# Antibody variants against a Xanthobacter KTSC domain-containing protein

Target: MNALAQPIVPAAEVSATDDVLIHVRFAPNADIFTIDRLPEGQSGKAWFEHLYANASSYYRTFANGRGFFRIPASVFATL

Starting Fv, with VH and VL each numbered sequentially: VH: QVQLVQSGAEVKKPGASVKVSCKASGYTYTITEMHWVRQAPGQGLEYMGWINTNKGKANYAQKFQGRVTMTRDTSISTVYMEVRRLRSDDTAVYYCATLSSPRGVWGQGTLVTVSS VL: DIVMTQSPSSLSASVGDRVTITCRASQNVEEFLHWYQHEPGKAPKLLIYAVDSLGGGVTSRFSGSGSGTDFTLTISTLQPEDFATYYCLQYDSDSSTFGGGTKVDIK

Predicted structure:
Amino acid sequence: MNALAQPIVPAAEVSATDDVLIHVRFAPNADIFTIDRLPEGQSGKAWFEHLYANASSYYRTFANGRGFFRIPASVFATL
Amino acid sequence: QVQLVQSGAEVKKPGASVKVSCKASGYTYTITEMHWVRQAPGQGLEYMGWINTNKGKANYAQKFQGRVTMTRDTSISTVYMEVRRLRSDDTAVYYCATLSSPRGVWGQGTLVTVSS
Amino acid sequence: DIVMTQSPSSLSASVGDRVTITCRASQNVEEFLHWYQHEPGKAPKLLIYAVDSLGGGVTSRFSGSGSGTDFTLTISTLQPEDFATYYCLQYDSDSSTFGGGTKVDIK
């Protein structure tokens, strides 16, 4: 066996959170069509711009107007 | 304690319609996508479609085009999925889910039984 | 719709085994590929998001790899709670598609 022989850790016992993944869909006109974790009362555009301004190093783009942020939970908590 | 709570089980006859509700609670943010998935007895998971909850636009899997309608009521954080012209092979557990979210929250499921 | 071909459809394994499940997409889905664990009577559970990111609270003995059209879920050391059905989901199109599932049974 190997370095992967870690004990099974139930979800309730995990002390560190996973990265926060925020998926984005852009419409063909570059408007935000959907975006994860949208704050109440905020536009998708404002939320994306806030994330990009503060966490752009964690952002990746994909074909067909798709992208996502993969933000460490500790960093996300500061946003 | 983010939750998706679905309406209760239903028994329907062939040719009828069913409308399943999915209420989101415990979120501190707006969900912009809601997805629907079903599982018939002895079968795998089958994707049905999704709705953009802010704009109200739905996208359906090809199999369900014309028979399924998804709508929302943002005032009560609720999404609806309706299947019309029910057949016996529509008997399944129907789930709502936030598939695009890293947390992957699913509703508890709604059993719809279609029997003559 | 994009067709997802998952293999094997079922397998038998013992606790401690390394298990590998594959999923092939009919077209390039880039990294928009998720893996779910499903126990009868429960809602499906997200294991792997975007090919290789662990879902919340998921143990690191689950891992994902691949890109484009070919993807793999690996369970490094099978545990008693891992006997379930596993599904891939492509999420790149306007309409997602599940693979046919892989049932993992006790040998």

All structures and binding outcomes here are computed, not measured.

## VH S100K / VL Y91A

**Problem.** VH Ser100 in CDR-H3 hydrogen-bonds to target Asp36. VL Tyr91 in CDR-L3 touches target His23 and bonds to Arg25 and Arg66. What do lysine and alanine do?

**Solution.** Predicted affinity is far lower, and no reliable pose emerges. Lysine may crowd a small site, or alanine may leave a gap.

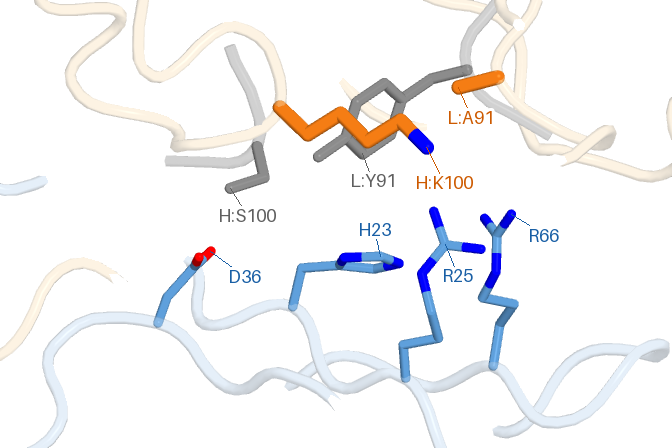
VL Y91A and VH S100K near target His23, Arg25, Asp36 and Arg66, with old side chains gray, new ones orange and the target blue. In every panel, a dashed line is a polar contact in that particular model; the text goes by what most predictions agree on, which may be fewer bonds.

## VH T32R / VL S93D

**Problem.** VH Thr32 in CDR-H1 sits against target Thr34 and Leu38 and bonds to the Ile35 backbone. VL Ser93 in CDR-L3 grazes target Arg25 and Arg66. Do charges help here?

**Solution.** The variant comes out far behind in the prediction, without a dependable pose. Arginine may be too long for threonine's niche.

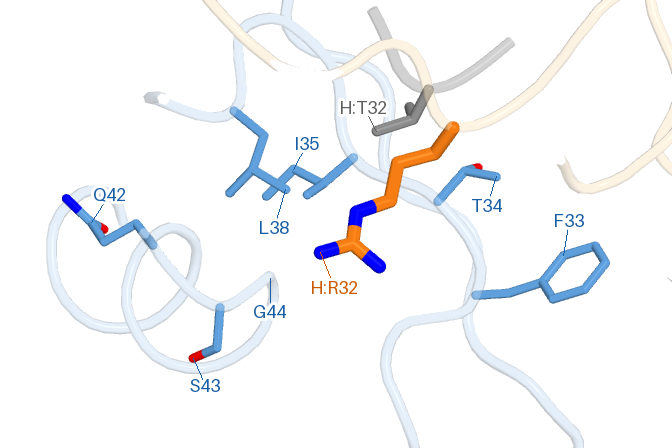
VH T32R beside target Thr34, Ile35 and Leu38.

## VH K57Y / VL E31I

**Problem.** VH Lys57 in CDR-H2 rests on target Phe33, and VL Glu31 in CDR-L1 on target Phe62. Do these rings prefer less polar partners?

**Solution.** Predicted affinity is about unchanged, and the parent sequence stays. Both contacts persist, but VH Glu33 loses its salt bridge to target Arg25, perhaps cancelling any gain.

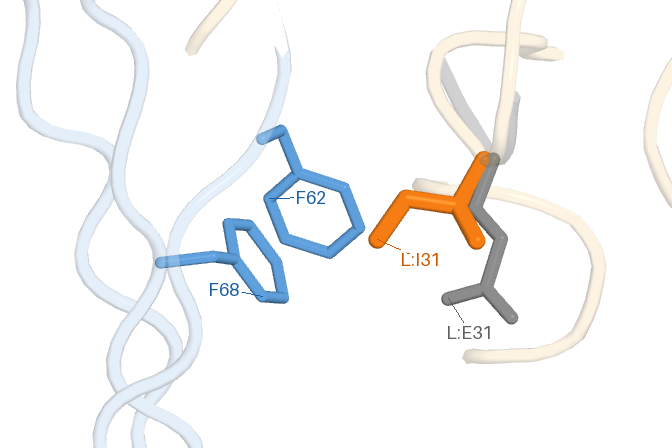
VL E31I near target Phe62 and Phe68, with the old binder overlaid on the new pose.

## VH P102D / VL S93N

**Problem.** VH Pro102 in CDR-H3 contacts target Leu21, while VL Ser93 skims target Arg25 and Arg66. How do aspartate and asparagine fare?

**Solution.** The variant is predicted to bind better and becomes the parent sequence. VH Asp102 keeps the Leu21 contact and adds a salt bridge to target Arg37, the likely gain, since VL Asn93 makes little contact.

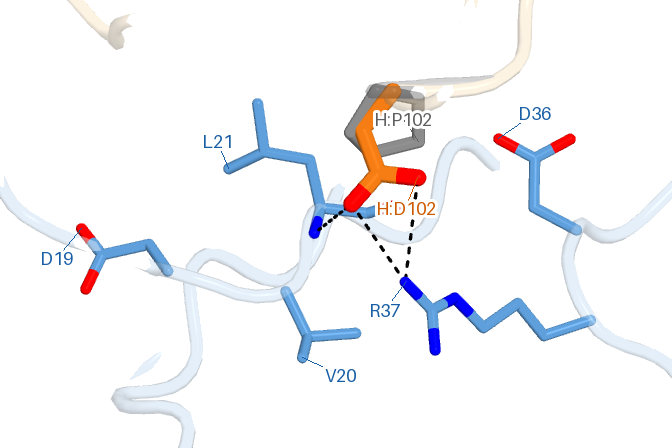
VH P102D near target Leu21, Asp36 and Arg37.

## VH K57I / VL E30D

**Problem.** VH Lys57 meets target Phe33. VL Glu30 in CDR-L1 touches target Phe62 and bonds to the Ala63 backbone. What follows from isoleucine and a shorter acid?

**Solution.** Predicted affinity is higher, so both replacements join the parent sequence. Both rings stay covered, the Ala63 bond goes, and VL Asp92 gains a salt bridge to target Arg66. That bridge or isoleucine's nonpolar surface may be responsible.

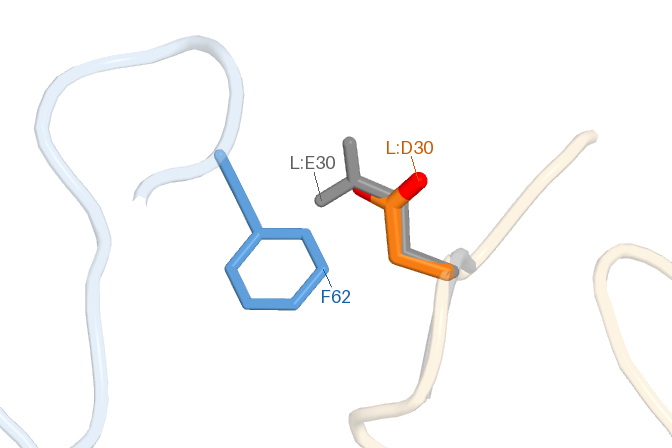
VL E30D at target Phe62, with the old binder overlaid on the new pose.

## VL F32Y / VL D52N

**Problem.** VL Phe32 in CDR-L1 nestles among target His23, Phe62, Arg66 and Phe68. VL Asp52 in CDR-L2 pairs with target Arg70. Are these conservative replacements tolerated?

**Solution.** Predicted affinity is much lower. VL Tyr32 loses His23 and Phe68, and VL Asn52 has no steady partner. The hydroxyl may fit poorly, and an amide cannot form the salt bridge.

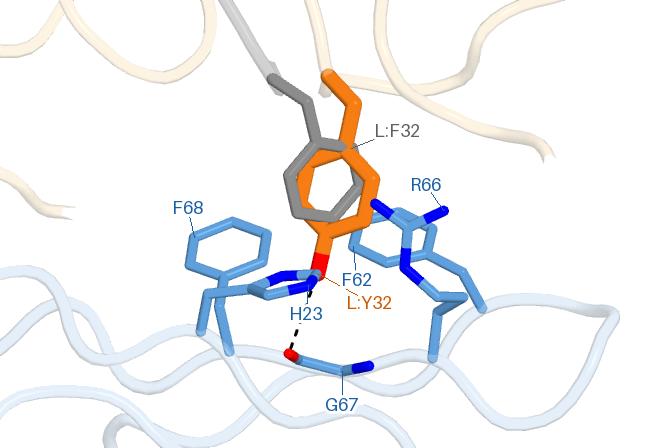
VL F32Y among target His23, Phe62, Arg66 and Phe68.

## VH T32I / VH E33Y

**Problem.** In CDR-H1, VH Thr32 bonds to the target Ile35 backbone, and VH Glu33 to target Arg25 and Thr34. Can larger, less polar residues serve?

**Solution.** The variant is predicted to bind far worse, with no trustworthy pose. Losing threonine's hydroxyl and glutamate's charge plausibly removes polar anchors.

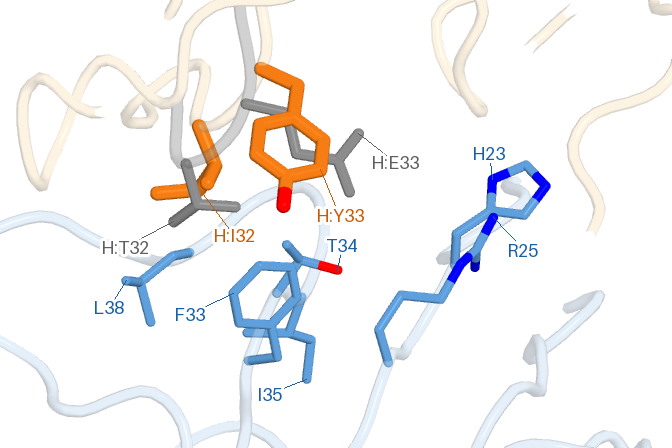
VH T32I and VH E33Y near target Arg25, Thr34 and Ile35.

## VH N52G / VL A50S

**Problem.** VH Asn52 in CDR-H2 touches target Phe33 and Thr34, bonding to the Phe33 backbone. VL Ala50 in CDR-L2 contacts target Leu21 and Arg70. What do glycine and serine change?

**Solution.** The variant comes out behind in the prediction. VH Gly52 only brushes Thr34, and VL Ser50 meets target Phe68 instead of its old partners. The lost hydrogen bonds may explain it.

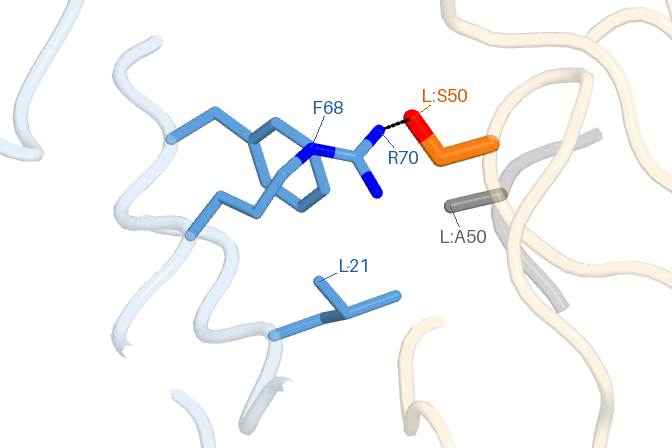
VL A50S near target Leu21, Phe68 and Arg70.

## VH R103E / VL Y91E

**Problem.** VH Arg103 in CDR-H3 lies near the like-charged target Arg37. VL Tyr91 touches target His23 and bonds through its backbone to Arg66. Do two glutamates suit these surroundings?

**Solution.** Predicted affinity is lower. VH Glu103 pairs with Arg37, and VL Glu91 with target Arg25 and Arg66, but the pose shifts and other contacts go. The new salt bridges apparently do not repay that disturbance.

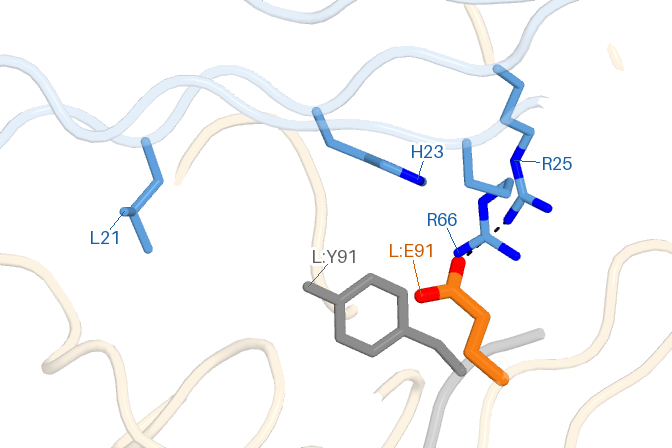
VL Y91E near target His23, Arg25 and Arg66.

## VH W50Q / VL F32T

**Problem.** VH Trp50 in CDR-H2 covers target Arg25, Phe33 and Thr34, while VL Phe32 lies among target His23, Phe62, Arg66 and Phe68. Can smaller polar residues substitute?

**Solution.** The variant falls far behind in the prediction. The pose moves, with VH Gln50 merely grazing Arg25 and VL Thr32 grazing Arg66. Neither seems able to replace a broad aromatic surface.

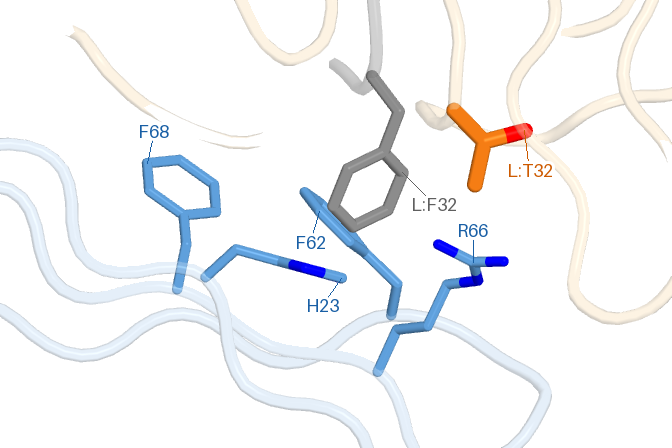
VL F32T among target His23, Phe62, Arg66 and Phe68.

## VL Y91Q / VL N93W

**Problem.** In CDR-L3, VL Tyr91 touches target His23 and Arg66. VL Asn93 now contacts target Arg25, Asn64 and Arg66. What happens when the aromatic residue changes position?

**Solution.** The variant comes out ahead in the prediction and is the new parent sequence. VL Gln91 keeps the backbone bond to Arg66. VL Trp93 spreads across target Arg25, Phe26, Phe33 and Asn64 to Arg66, bonding to the Phe26 backbone. This wider contact probably helps, though the replacements are not separated.

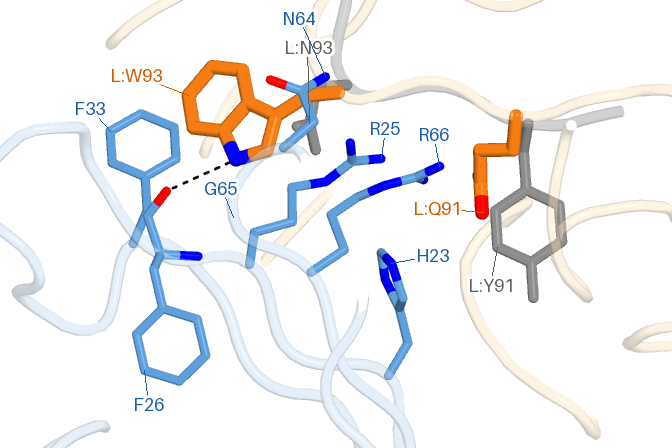
VL Y91Q and VL N93W near target Arg25, Phe26, Phe33 and Arg66.

## VH I57A / VL D92A

**Problem.** VH Ile57 rests on target Phe33. VL Asp92 in CDR-L3 bonds to target Asn64 and, through its backbone, to Arg25. Is alanine enough at each?

**Solution.** Predicted affinity is far lower. VH Ala57 scarcely reaches Phe33, and VL Ala92 keeps only the backbone bond. Two VL links to target Arg70 also vanish, so several losses probably add up.

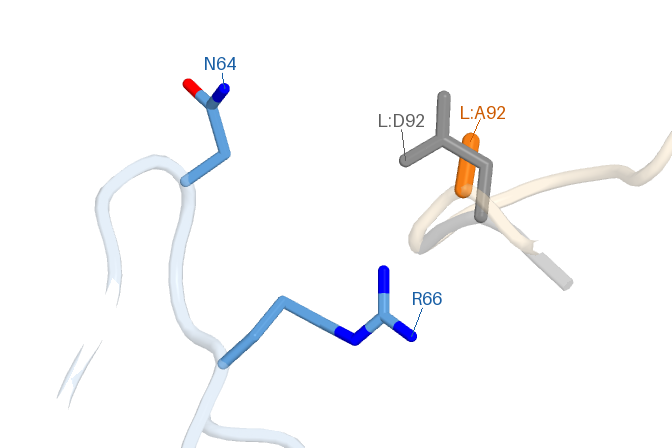
VL D92A near target Asn64 and Arg66.

## VH Y29R / VH R103Y

**Problem.** VH Tyr29 in CDR-H1 leans on target Arg37, whose charge VH Arg103 also faces. What if the two exchange residue types?

**Solution.** The variant is predicted to bind much worse. Both still reach Arg37, and VH Arg29 adds target Leu38, Pro39 and Phe76. Contacts lost elsewhere, at target Arg25 and Leu21, may outweigh these additions.

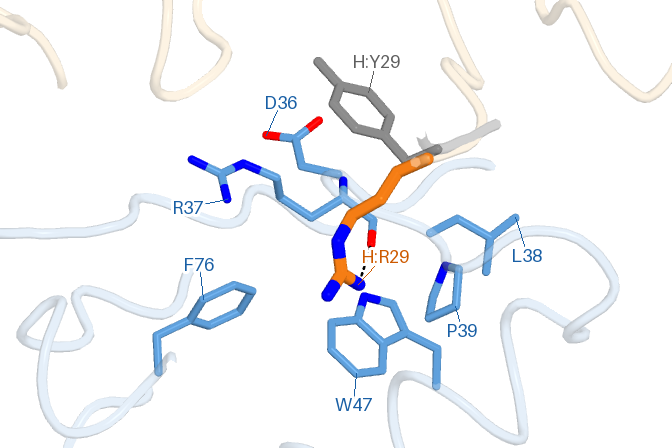
VH Y29R near target Arg37, Leu38, Pro39 and Phe76.

## VH E33P / VL D52H

**Problem.** VH Glu33 forms a salt bridge with target Arg25, and VL Asp52 with target Arg70. How do proline and histidine compare?

**Solution.** Predicted affinity is far lower, and the pose is uncertain. Neither replacement supplies a negative charge, and proline may also distort CDR-H1.

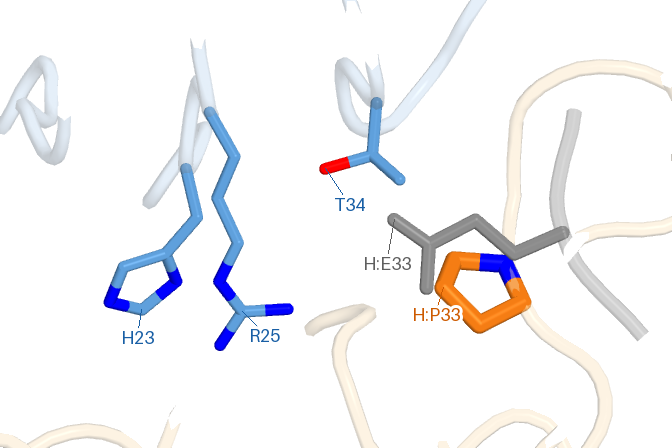
VH E33P near target His23, Arg25 and Thr34.

## VH W50Y / VL D92Q

**Problem.** VH Trp50 spans target Arg25, Phe33 and Thr34, while VL Asp92 bonds to target Arg25 and Asn64. Do a smaller ring and a longer amide work?

**Solution.** The prediction puts this variant far behind. VH Tyr50 bonds to Arg25 and touches Phe33 but loses Thr34. VL Gln92 bonds to target Ala63, Asn64 and Arg66. These hydrogen bonds seemingly cannot offset thinner VH packing.

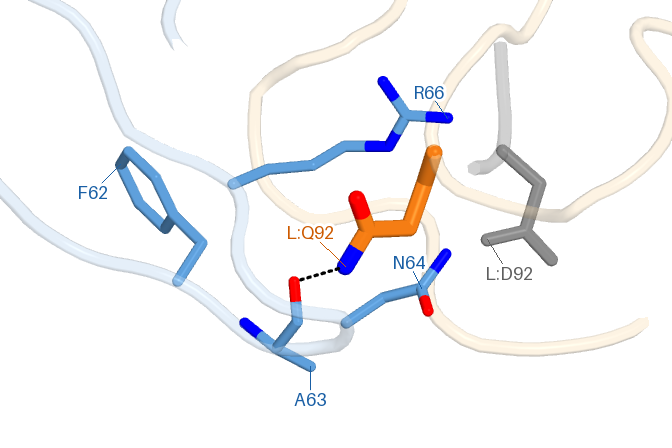
VL D92Q near target Ala63, Asn64 and Arg66.

## VH Y29I / VH T30R

**Problem.** In CDR-H1, VH Tyr29 contacts target Arg37, and VH Thr30 touches target Leu38 and pairs with its backbone. What do isoleucine and arginine bring?

**Solution.** Predicted affinity is much lower. Those contacts survive and VH Arg30 adds a bond to the target Gln42 backbone, so local contacts do not explain the result. Losses at target Arg25 and Thr34 may contribute.

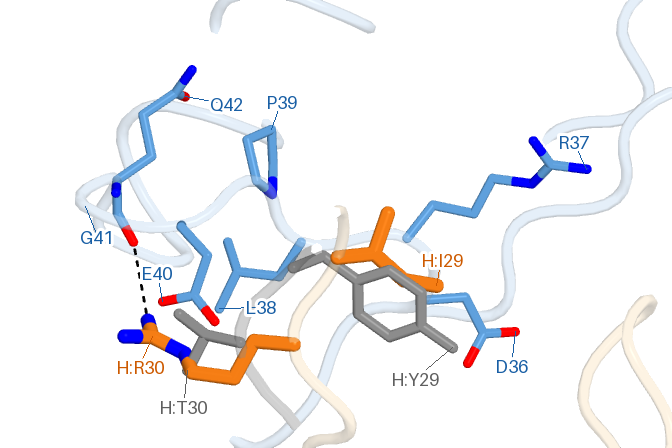
VH Y29I and VH T30R near target Arg37, Leu38 and Gln42.

## VH D102S / VL W93N

**Problem.** VH Asp102 bonds to the target Leu21 backbone and pairs with Arg37. VL Trp93 covers the patch around target Phe26 and Phe33. Can serine and asparagine stand in?

**Solution.** The variant is predicted to bind far worse. VH Ser102 touches Leu21 without either bond. VL Asn93 makes hydrogen bonds but misses both rings, and VL links to target Arg70 disappear. Lost charge and lost bulk may both matter.

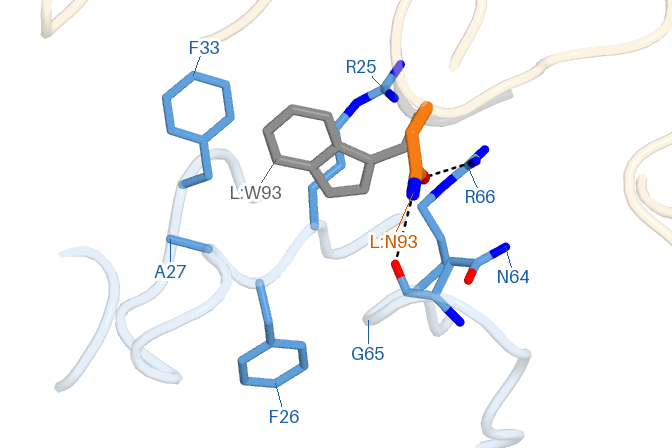
VL W93N near target Arg25, Phe26, Phe33 and Arg66.

## VH N54R / VH D102G

**Problem.** VH Asn54 in CDR-H2 brushes target Leu38, while VH Asp102 engages target Leu21 and Arg37. What results from lengthening one and removing the other's side chain?

**Solution.** Predicted affinity is far lower. VH Arg54 settles against Leu38, but VH Gly102 hardly meets Leu21, and neighbouring CDR-H3 bonds to target Arg25 and Asp36 go. The aspartate may help position that loop.

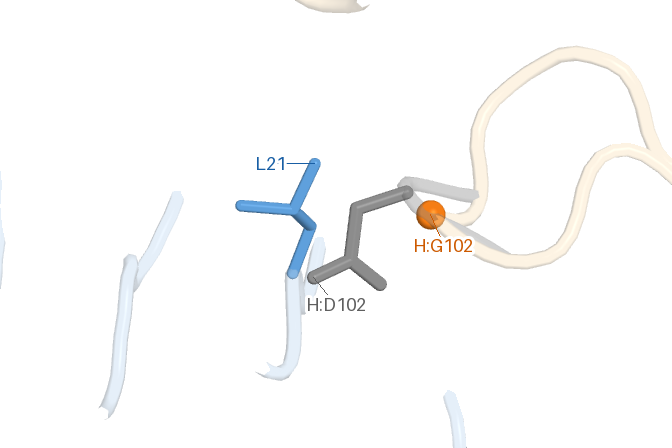
VH D102G at target Leu21, with the old binder overlaid on the new pose.

## What the target wants

The best design carries VH K57I/P102D and VL E30D/Y91Q/S93W, and is predicted to bind far better than the start.

Final sequence: VH: QVQLVQSGAEVKKPGASVKVSCKASGYTYTITEMHWVRQAPGQGLEYMGWINTNKGIANYAQKFQGRVTMTRDTSISTVYMEVRRLRSDDTAVYYCATLSSDRGVWGQGTLVTVSS VL: DIVMTQSPSSLSASVGDRVTITCRASQNVDEFLHWYQHEPGKAPKLLIYAVDSLGGGVTSRFSGSGSGTDFTLTISTLQPEDFATYYCLQQDWDSSTFGGGTKVDIK

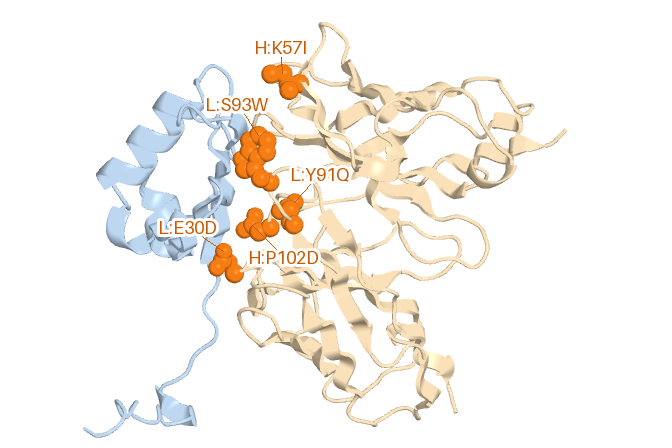
The final complex, with the target pale blue, the binder pale orange and side chains that differ from the start as orange spheres.

Because replacements come in pairs, individual roles remain inferences. The predictions favor acids at VH 33, VH 102 and VL 52, facing target Arg25, Arg37 and Arg70. They favor tryptophan at VH 50 and VL 93 and isoleucine at VH 57, all around target Phe33, and phenylalanine at VL 32 against target Phe62 and Phe68. VH Thr32, VH Asn52 and VL Asp92 supply compact hydrogen-bonding partners, while VL 91 need not be aromatic alongside VL Trp93.

The predictions argue against shrinking the key aromatic residues, neutralizing those acids or placing arginine at VH 29, 30 or 32. Extra salt bridges or hydrogen bonds are no assurance of higher predicted affinity when established contacts are lost.